Substitutions in an antibody Fv against an AbiEii/AbiGii family protein

The target was a nucleotidyl transferase AbiEii/AbiGii toxin family protein from Actinomycetes.

Target sequence: MQAAEKLHAYSRTYEGGRVSSRAKDLVDLALIAHLFTLDADQLRRAIEDEFAARATHKKPQHLPPSPEQWREPFGQLAAAVGLDRDLDVGRGAAAAMFDPILKHQIQAGTWSPETQQWTNITTS

Starting Fv, with VH and VL each numbered sequentially: VH: EVHLQQSGPELVKPGASVKMSCKTSGYNFTLHNIHWMKQSHGKSLEWIGGIYPGSGRATYNQKFKVRATLTVGRSSSTAYMDLRSLTSEDSAVYYCVRVKELLRTYSAVWGAGTTVTVSS VL: DIVLTQSPGSLTVSLGQRATISCRASESVTFGRFSFMHWYQQKPGQSPKLLIYRGSNLSFGIPARFNGSGSGTDFALTINPVEADDVATYFCQQSLKTPLTFGGGTKLEIK

The two are predicted to dock like this:
């Protein structure tokens, strides 16, 4: 699942001057949050599988913070694809999707890109 | 049905402070910026600043930076603006605006405004 | 700061005619394929209402007789045909750079 791959890439600690690559990863996560309907159980399993298969770093317990130095490159990349240029808005959209999964706050549900919220699935 | 409910009119003396509110409903308050705009009678609009409610991070127009403070109450889904050291030049209507920018759409929802009158 | 200059300051037209309002920015507000220029309508005693976003896109519920055009530094709002309900002041606004800035406004009147 591309969402899990993008989270893995975003959460990796980069060495050297890769700030624009890191800002692009956040743009990709924000795009996913705006474009795709996702199942909570499927996303959780894909994240667990991705971090197990590519064990370059530990699965985070929340979306890692976005350093201030990303603000300008994020704004340029976000503007190019029509997203809000505010780094906080972009991170907030991605965190709204990932954090409930990473913090184990939701077991089942569907991510709505239209409302930017998880909805619980009824047990019926 | 995004709605922004602004606090009522204020009549204050020079040198005073005013704190106005903008209660939001119909969307996830923490995910989208709230901007504040000033409009003096018969004039255009000036941007005072914006705030991201998810973190409380605010950005200000340099013109207002010293006297304006933007805050949020997340549990009440309410944005606030505190404007200090008022003069007659601060007599205006103050608007809050929720901006939501998506790939193919842009949405700006305005409150009805809070009228501030500064009189001696 | 990006300065927006609107012309004319006021405009009087007959019902059914075309009205054109221009907005010139002191520097480009186009980045990539997107223009960060928006148009608002404001009637007396009311808050501004978004008409056009990103240069040329109609906001929800806005009639097709409103049309936005332009790119870079030069933008226009066209109202065709003008109806009685269009009596208002119109503002352009850019969102590319902070501080966000507005044009001085154009008051539309009907003969």
């Amino acid at each position: 699942m591309q969402a899990a791959e993008k989270l893995h890439a975003y959460s990796r600690t980069y060495e050297g001057g890769r700030v624009s690559s890191r800002a692009k990863d956040l743009v990709d996560l924000a795009l996913i949050a705006h474009l795709f309907t996702l199942d909570a159980d499927q996303l959780r399993r894909a994240i667990e599988d991705e971090f197990a298969a590519r064990a370059t770093h530990k699965k985070p317990q929340h979306l890692p913070p976005s350093p201030e130095q990303w603000r300008e490159p994020f704004g340029q990349l976000a503007a190019a694809v029509g997203l809000d240029r505010d780094l906080d808005v972009g991170r907030g959209a991605a965190a709204a999707m990932f954090d409930p999964i990473l913090k184990h706050q939701i077991q089942a549900g569907t991510w709505s890109p239209e409302t930017q919220q998880w909805t619980n699935i009824t047990t019926s | 049905e995004v709605h922004l409910q602004q606090s009522g009119p204020e009549l204050v003396k020079p040198g005073a402070s005013v704190k106005m509110s903008c209660k939001t409903s119909g969307y996830n308050f923490t995910l989208h910026n709230i901007h504040w705009m000033k409009q003096s009678h018969g004039k255009s609009l000036e941007w005072i600043g914006g705030i991201y409610p998810g973190s409380g991070r605010a950005t200000y127009n340099q013109k207002f930076k010293v006297r304006a403070t933007l805050t949020v109450g997340r549990s009440s889904s309410t944005a606030y603006m505190d404007l200090r050291s008022l003069t007659s030049e601060d007599s205006a209507v103050y608007y809050c605006v929720r901006v939501k920018e998506l790939l193919r759409t842009y949405s700006a929802v305005w409150g009805a405004g809070t009228t501030v009158t500064v009189s001696s | 700061d990006i300065v927006l200059t609107q012309s004319p300051g006021s405009l009087t037209v007959s019902l059914g005619q075309r009205a054109t309002i221009s907005c010139r920015a002191s520097e480009s507000v186009t980045f990539g394929r997107f223009s960060f220029m928006h148009w608002y309508q404001q009637k007396p005693g009311q808050s501004p209402k978004l008409l056009i976003y990103r240069g040329s896109n109609l906001s929800f519920g806005i009639p097709a007789r409103f049309n936005g055009s332009g790119s870079g530094t030069d933008f226009a709002l066209t109202i065709n045909p003008v109806e009685a309900d269009d009596v208002a002041t119109y503002f352009c606004q850019q969102s590319l750079k902070t501080p966000l800035t507005f044009g001085g406004g154009t008051k539309l009147e009907i003969k």

All structures and outcomes here were predicted by computation, and none was measured in an experiment.

Candidate 1 was VH L31->E + VL R54->Y. In the starting design, the initial incumbent, VH L31 lay against target A96 and Q116, while VL R54 touched target G82 and hydrogen-bonded to its backbone. Predicted binding was far weaker. The complex could not be modelled reliably. A charge at a partly nonpolar contact or the loss of the backbone bond could each have been responsible.

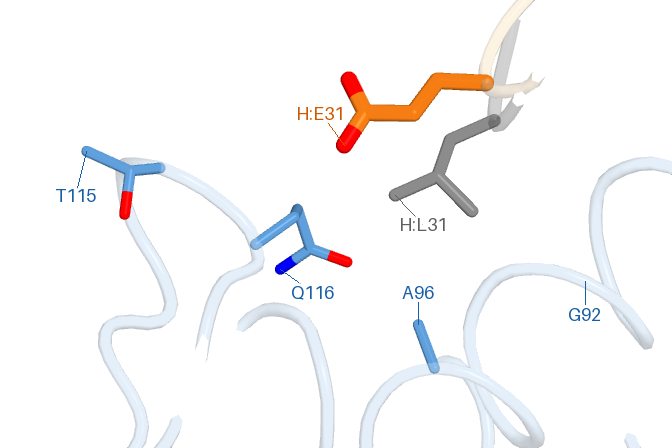
VH L31->E near target G92, A96, T115 and Q116, with the old side chain gray, the new one orange and target residues blue. Only one of the repeated predictions is pictured each time, with dashes for its possible hydrogen bonds; the text follows the consensus of the predictions, so the two can differ.

Candidate 2 was VH N33->D + VH R57->Q + VL F34->I + VL F36->M. VH N33 had hydrogen-bonded to target D86, and VH R57 had formed salt bridges with target E68 and D88 while lying against R71. VL F34 had covered target A80, V81 and G82, and VL F36 had touched target A79 and R85. The set was predicted to be very harmful. No dependable binding geometry emerged. Adding an acid and removing a base near target carboxylates may have been costly, as may removing the aromatic rings.

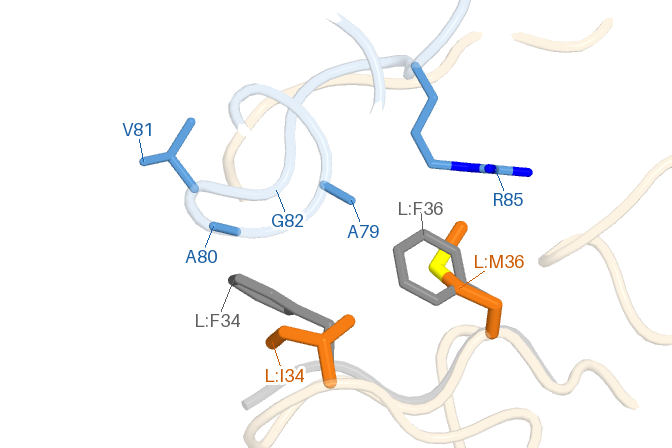
VL F34->I + VL F36->M, overlaid on the earlier design's pose, with target A79 to G82 and R85.

Candidate 3, VH N33->E + VL F36->H, again replaced the hydrogen-bond partner of target D86 and the ring against target A79 and R85. Predicted affinity was much lower. The new contacts were uncertain. Repulsion between the glutamate and target D86 was plausible, but its effect could not be separated from that of the histidine.

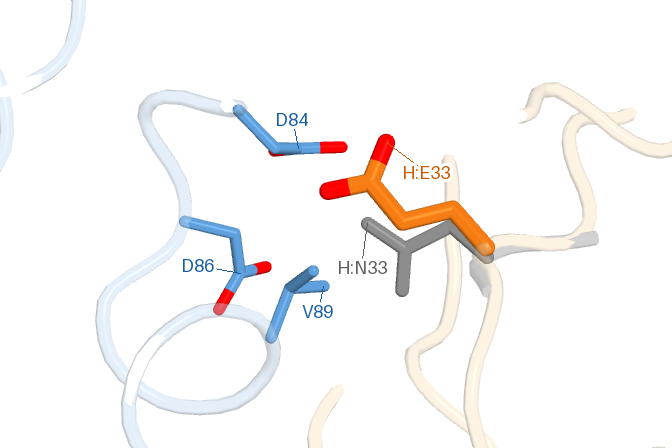
VH N33->E with target D84, D86 and V89.

Candidate 4 was VH Y52->K + VH K100->L + VH E101->D + VH L102->K. VH Y52 had rested on target D88 and V89 and hydrogen-bonded to the D88 backbone. In CDR-H3, VH K100 had grazed target E114, VH E101 had sat against the similarly charged target D84, and VH L102 had touched target H34. The modelled interaction became much weaker. With no trustworthy placement of the Fv, the loss of the tyrosine's packing and hydrogen bond was only one possible cause.

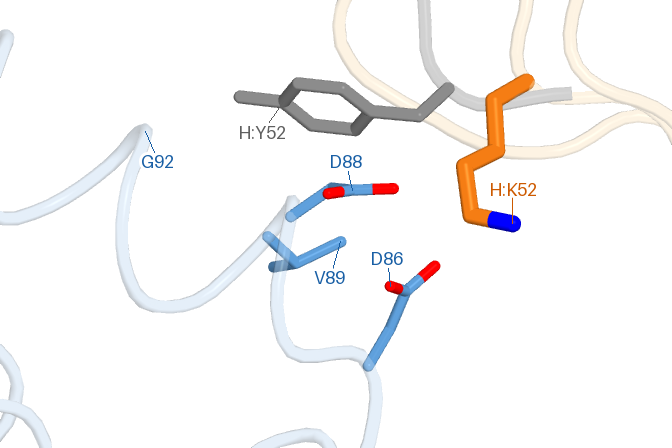
VH Y52->K with target D86, D88, V89 and G92.

Candidate 5 was VH R57->Y + VH L103->F. VH R57 had paired with target E68 and D88, and VH L103 had occupied a hydrophobic patch formed by target L31, L35 and L83. The pair was expected to reduce affinity, so the starting design remained the incumbent. The binding geometry was unresolved. Tyrosine could not supply the salt bridges, and phenylalanine may have been too bulky for the patch.

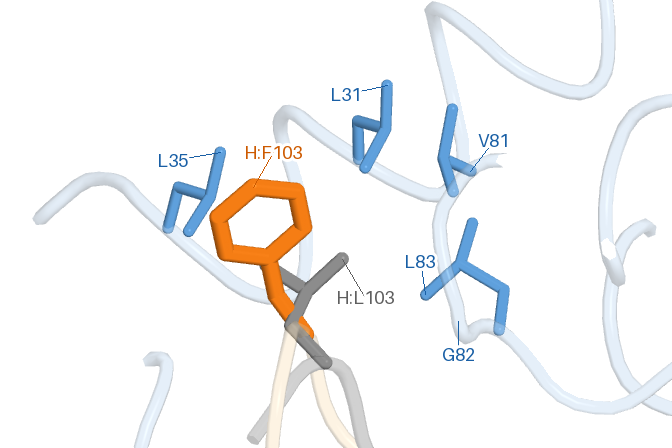
VH L103->F with target L31, L35, V81, G82 and L83.

Candidate 6 was VH K100->R + VL F36->Y. The lysine had scarcely reached target E114, and the phenylalanine had lain against target A79 and R85. Predicted binding was far stronger, and this design became the incumbent. VH R100 now hydrogen-bonded to the backbone of target E114, while VL Y36 stayed against target R85. Arginine's longer reach and broad hydrogen-bonding group probably suited that target loop, and tyrosine preserved an aromatic ring. Neither substitution was tested alone, so the gain belonged to the pair.

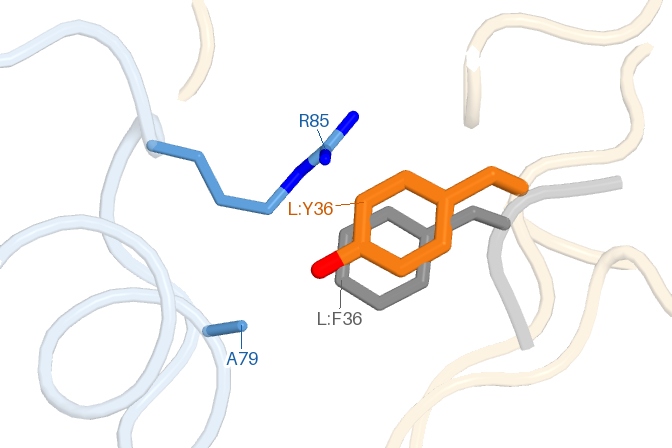
VL F36->Y with target A79 and R85.

Candidate 7 was VH N28->L + VH N33->M + VL F34->I + VL R54->Q. VH N28 had only brushed target Q117, and VH N33 had bonded to target D86. VL F34 had covered target A80 to G82, where VL R54 bonded to the G82 backbone. Predicted affinity was far lower than the incumbent's. No reliable complex was obtained. Lost hydrogen bonds or reduced cover over target A80 to G82 could have explained the drop.

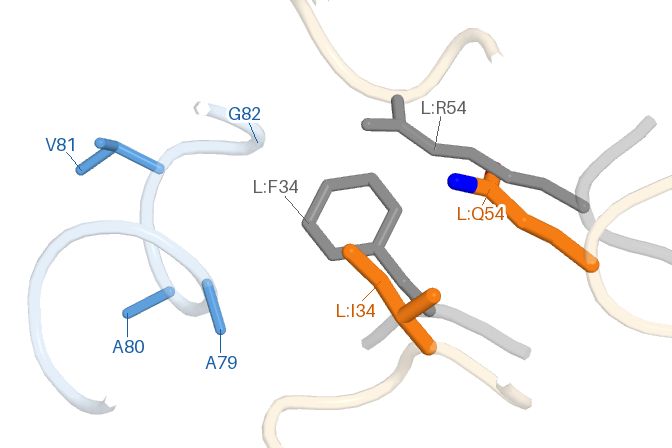
VL F34->I + VL R54->Q with target A79, A80, V81 and G82.

Candidate 8 was VH L103->P. In the incumbent, this leucine rested against target L35. The substitution was predicted to be helpful and was carried forward. VH P103 touched target L31, L35 and V81. Farther away, VH N28 gained hydrogen bonds to the backbones of target T115 and Q116, along with packing against Q116. The compact ring probably fitted the hydrophobic patch better, and its restricted backbone may have held CDR-H3 in a suitable shape.

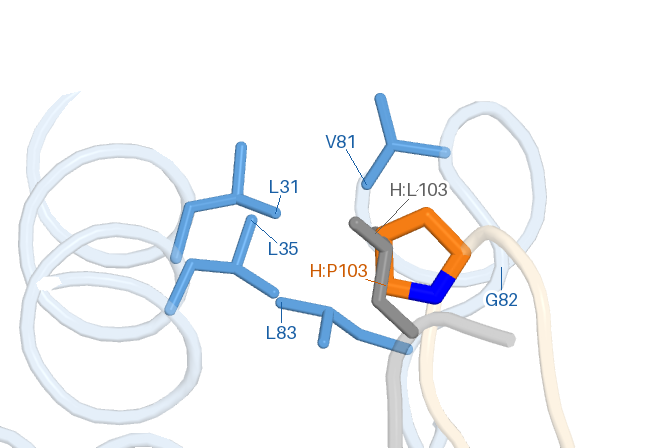
VH L103->P with target L31, L35, V81, G82 and L83.

Candidate 9 was VH L31->R, replacing a CDR-H1 leucine that lay against target G92, A96 and Q116. The modelled interaction got weaker. VH R31 still touched target A96 and Q116 and added a hydrogen bond to the G92 backbone. Some packing appeared elsewhere, but VH N28 lost its bond to target T115 and its packing against Q116 and Q117. The new bond may not have repaid the cost of drawing a charged group out of water, a reading also consistent with the glutamate in candidate 1.

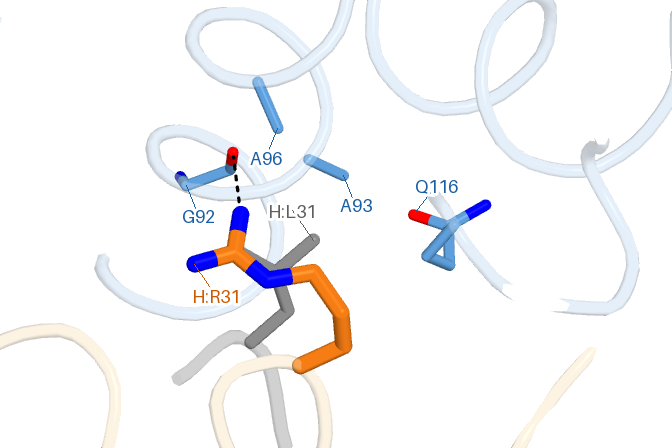
VH L31->R with target G92, A93, A96 and Q116.

Candidate 10 was VH Y52->G + VH S55->P + VL F31->G + VL S95->A. VH Y52 had engaged target D88 and V89, and VH S55 had just reached target D88. VL F31 had touched target Q76 and A79, and the VL S95 backbone had bonded to target R85. The combination was predicted to be harmful. The glycines and the alanine made only glancing contacts, and VH N28 lost its bonds to the target backbone. VH P55 settled against target D88 and other contacts formed nearby, but these apparently did not make up for the missing rings and hydrogen bonds.

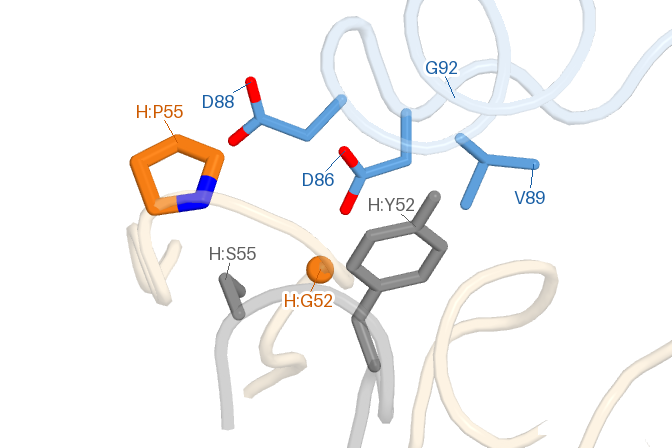
VH Y52->G + VH S55->P with target D86, D88, V89 and G92.

Candidate 11 was VH N28->T. The asparagine had bonded to the backbones of target T115 and Q116 and lain against Q116 and Q117. Predicted affinity was essentially unchanged, and the incumbent was kept. VH T28 hydrogen-bonded to target Q117 instead. Although some contacts elsewhere also disappeared, the result suggested that the asparagine's particular bonds were replaceable.

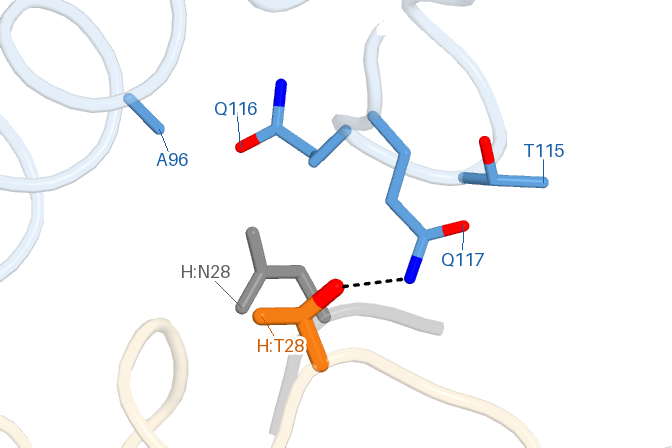
VH N28->T with target A96, T115, Q116 and Q117.

Candidate 12 was VH R100->D. In the incumbent, the arginine hydrogen-bonded to target H34 and the backbones of P113 and E114, and leaned on target Q116. Predicted binding was weaker. VH D100 made no lasting contact with the target, and VH N28 again lost its backbone bonds. Aspartate was probably too short, and it could not donate hydrogen bonds to backbone carbonyls. This single substitution supported a role for the arginine itself.

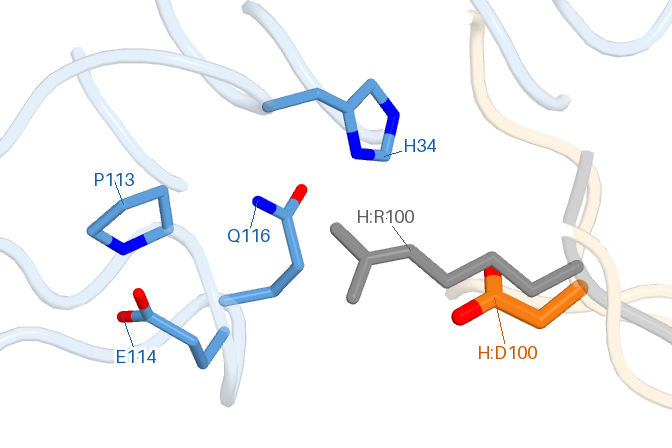
VH R100->D with target H34, P113, E114 and Q116.

Candidate 13 was VH L102->Q. The leucine side chain had touched target H34, while its backbone had bonded to that of target G82. The substitution was predicted to be harmless but brought no gain and was not kept. VH Q102 retained the backbone bond and lost the contact with target H34, which suggested that the leucine's packing contributed little.

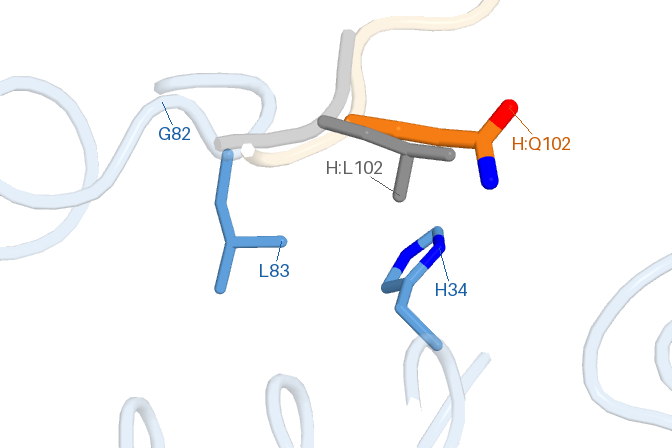
VH L102->Q with target H34, G82 and L83.

Candidate 14 was VH S55->T + VH E101->Y + VH L102->R + VL F31->A. VH S55 had grazed target D88, and VH E101 had lain against target L83 and the acidic D84. VH L102 had contacted target H34 and G82, and VL F31 had touched target Q76 and A79. The set was expected to enhance affinity, and this design became the incumbent. VH Y101 kept the packing on target L83 and D84 without the charge conflict, and VH R102 traded the leucine's contacts for a salt bridge with target E114. VH T55 remained marginal, and VL A31 still touched target A79. Relief of repulsion and the new ion pair were likely contributors, though neither was isolated.

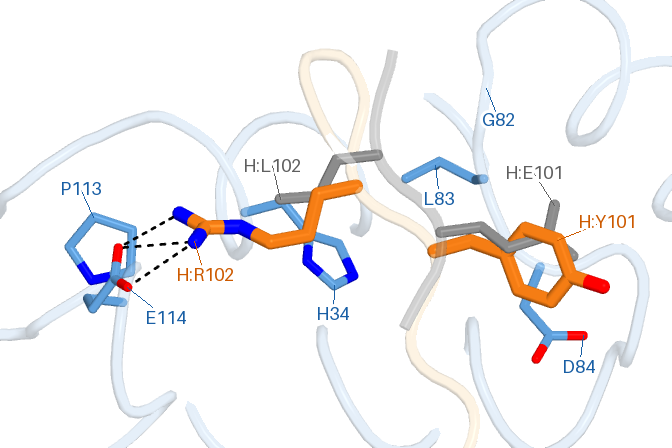
VH E101->Y + VH L102->R with target H34, G82, L83, D84, P113 and E114.

Candidate 14 was the best design overall, with predicted binding far stronger than at the start. It carried VH S55->T + VH K100->R + VH E101->Y + VH L102->R + VH L103->P + VL F31->A + VL F36->Y.

Final sequence: VH: EVHLQQSGPELVKPGASVKMSCKTSGYNFTLHNIHWMKQSHGKSLEWIGGIYPGTGRATYNQKFKVRATLTVGRSSSTAYMDLRSLTSEDSAVYYCVRVRYRPRTYSAVWGAGTTVTVSS VL: DIVLTQSPGSLTVSLGQRATISCRASESVTAGRFSYMHWYQQKPGQSPKLLIYRGSNLSFGIPARFNGSGSGTDFALTINPVEADDVATYFCQQSLKTPLTFGGGTKLEIK

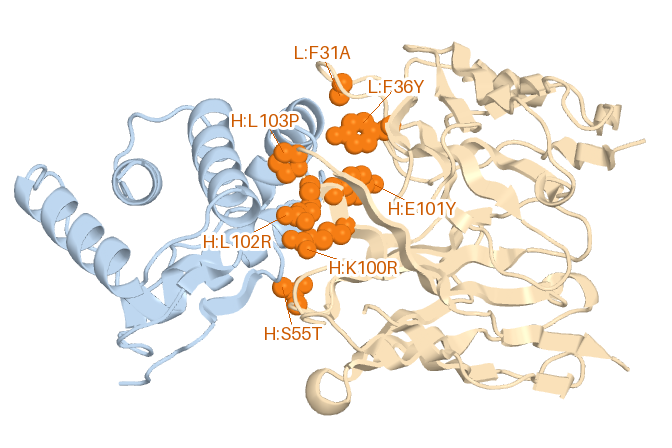
The whole final complex, with the target pale blue, the binder pale orange and side chains that differ from the start as orange spheres.

Against this target, the predictions most clearly favored arginine at VH 100 to bond with the backbone of target P113 and E114, compact proline at VH 103 on the hydrophobic patch around target L35, and leucine over a charged residue at VH 31. Each preference had support from a single substitution. In combinations, they favored an uncharged aromatic at VH 101 beside target D84, arginine at VH 102 facing target E114, and tyrosine at VL 36, which in the final model bonded to the backbone of target A79.

The favored designs also kept the neutral amide of VH N33 at target D86, the ring of VH Y52 on target D88 and V89, and the positive charge of VH R57 at target E68. VL F34 and VL R54 supplied aromatic cover and a hydrogen bond around target G82, and the VL L96 backbone bonded to target R85. Evidence for these residues was less direct, since they were replaced only in groups or not at all. VH 28 tolerated threonine, and VL 31 did not appear to need its ring. The predictions argued against acids at VH 33 or VH 100 and, more tentatively, against extra bulk at VH 103 or removing the rings at VH 52 and VL 34.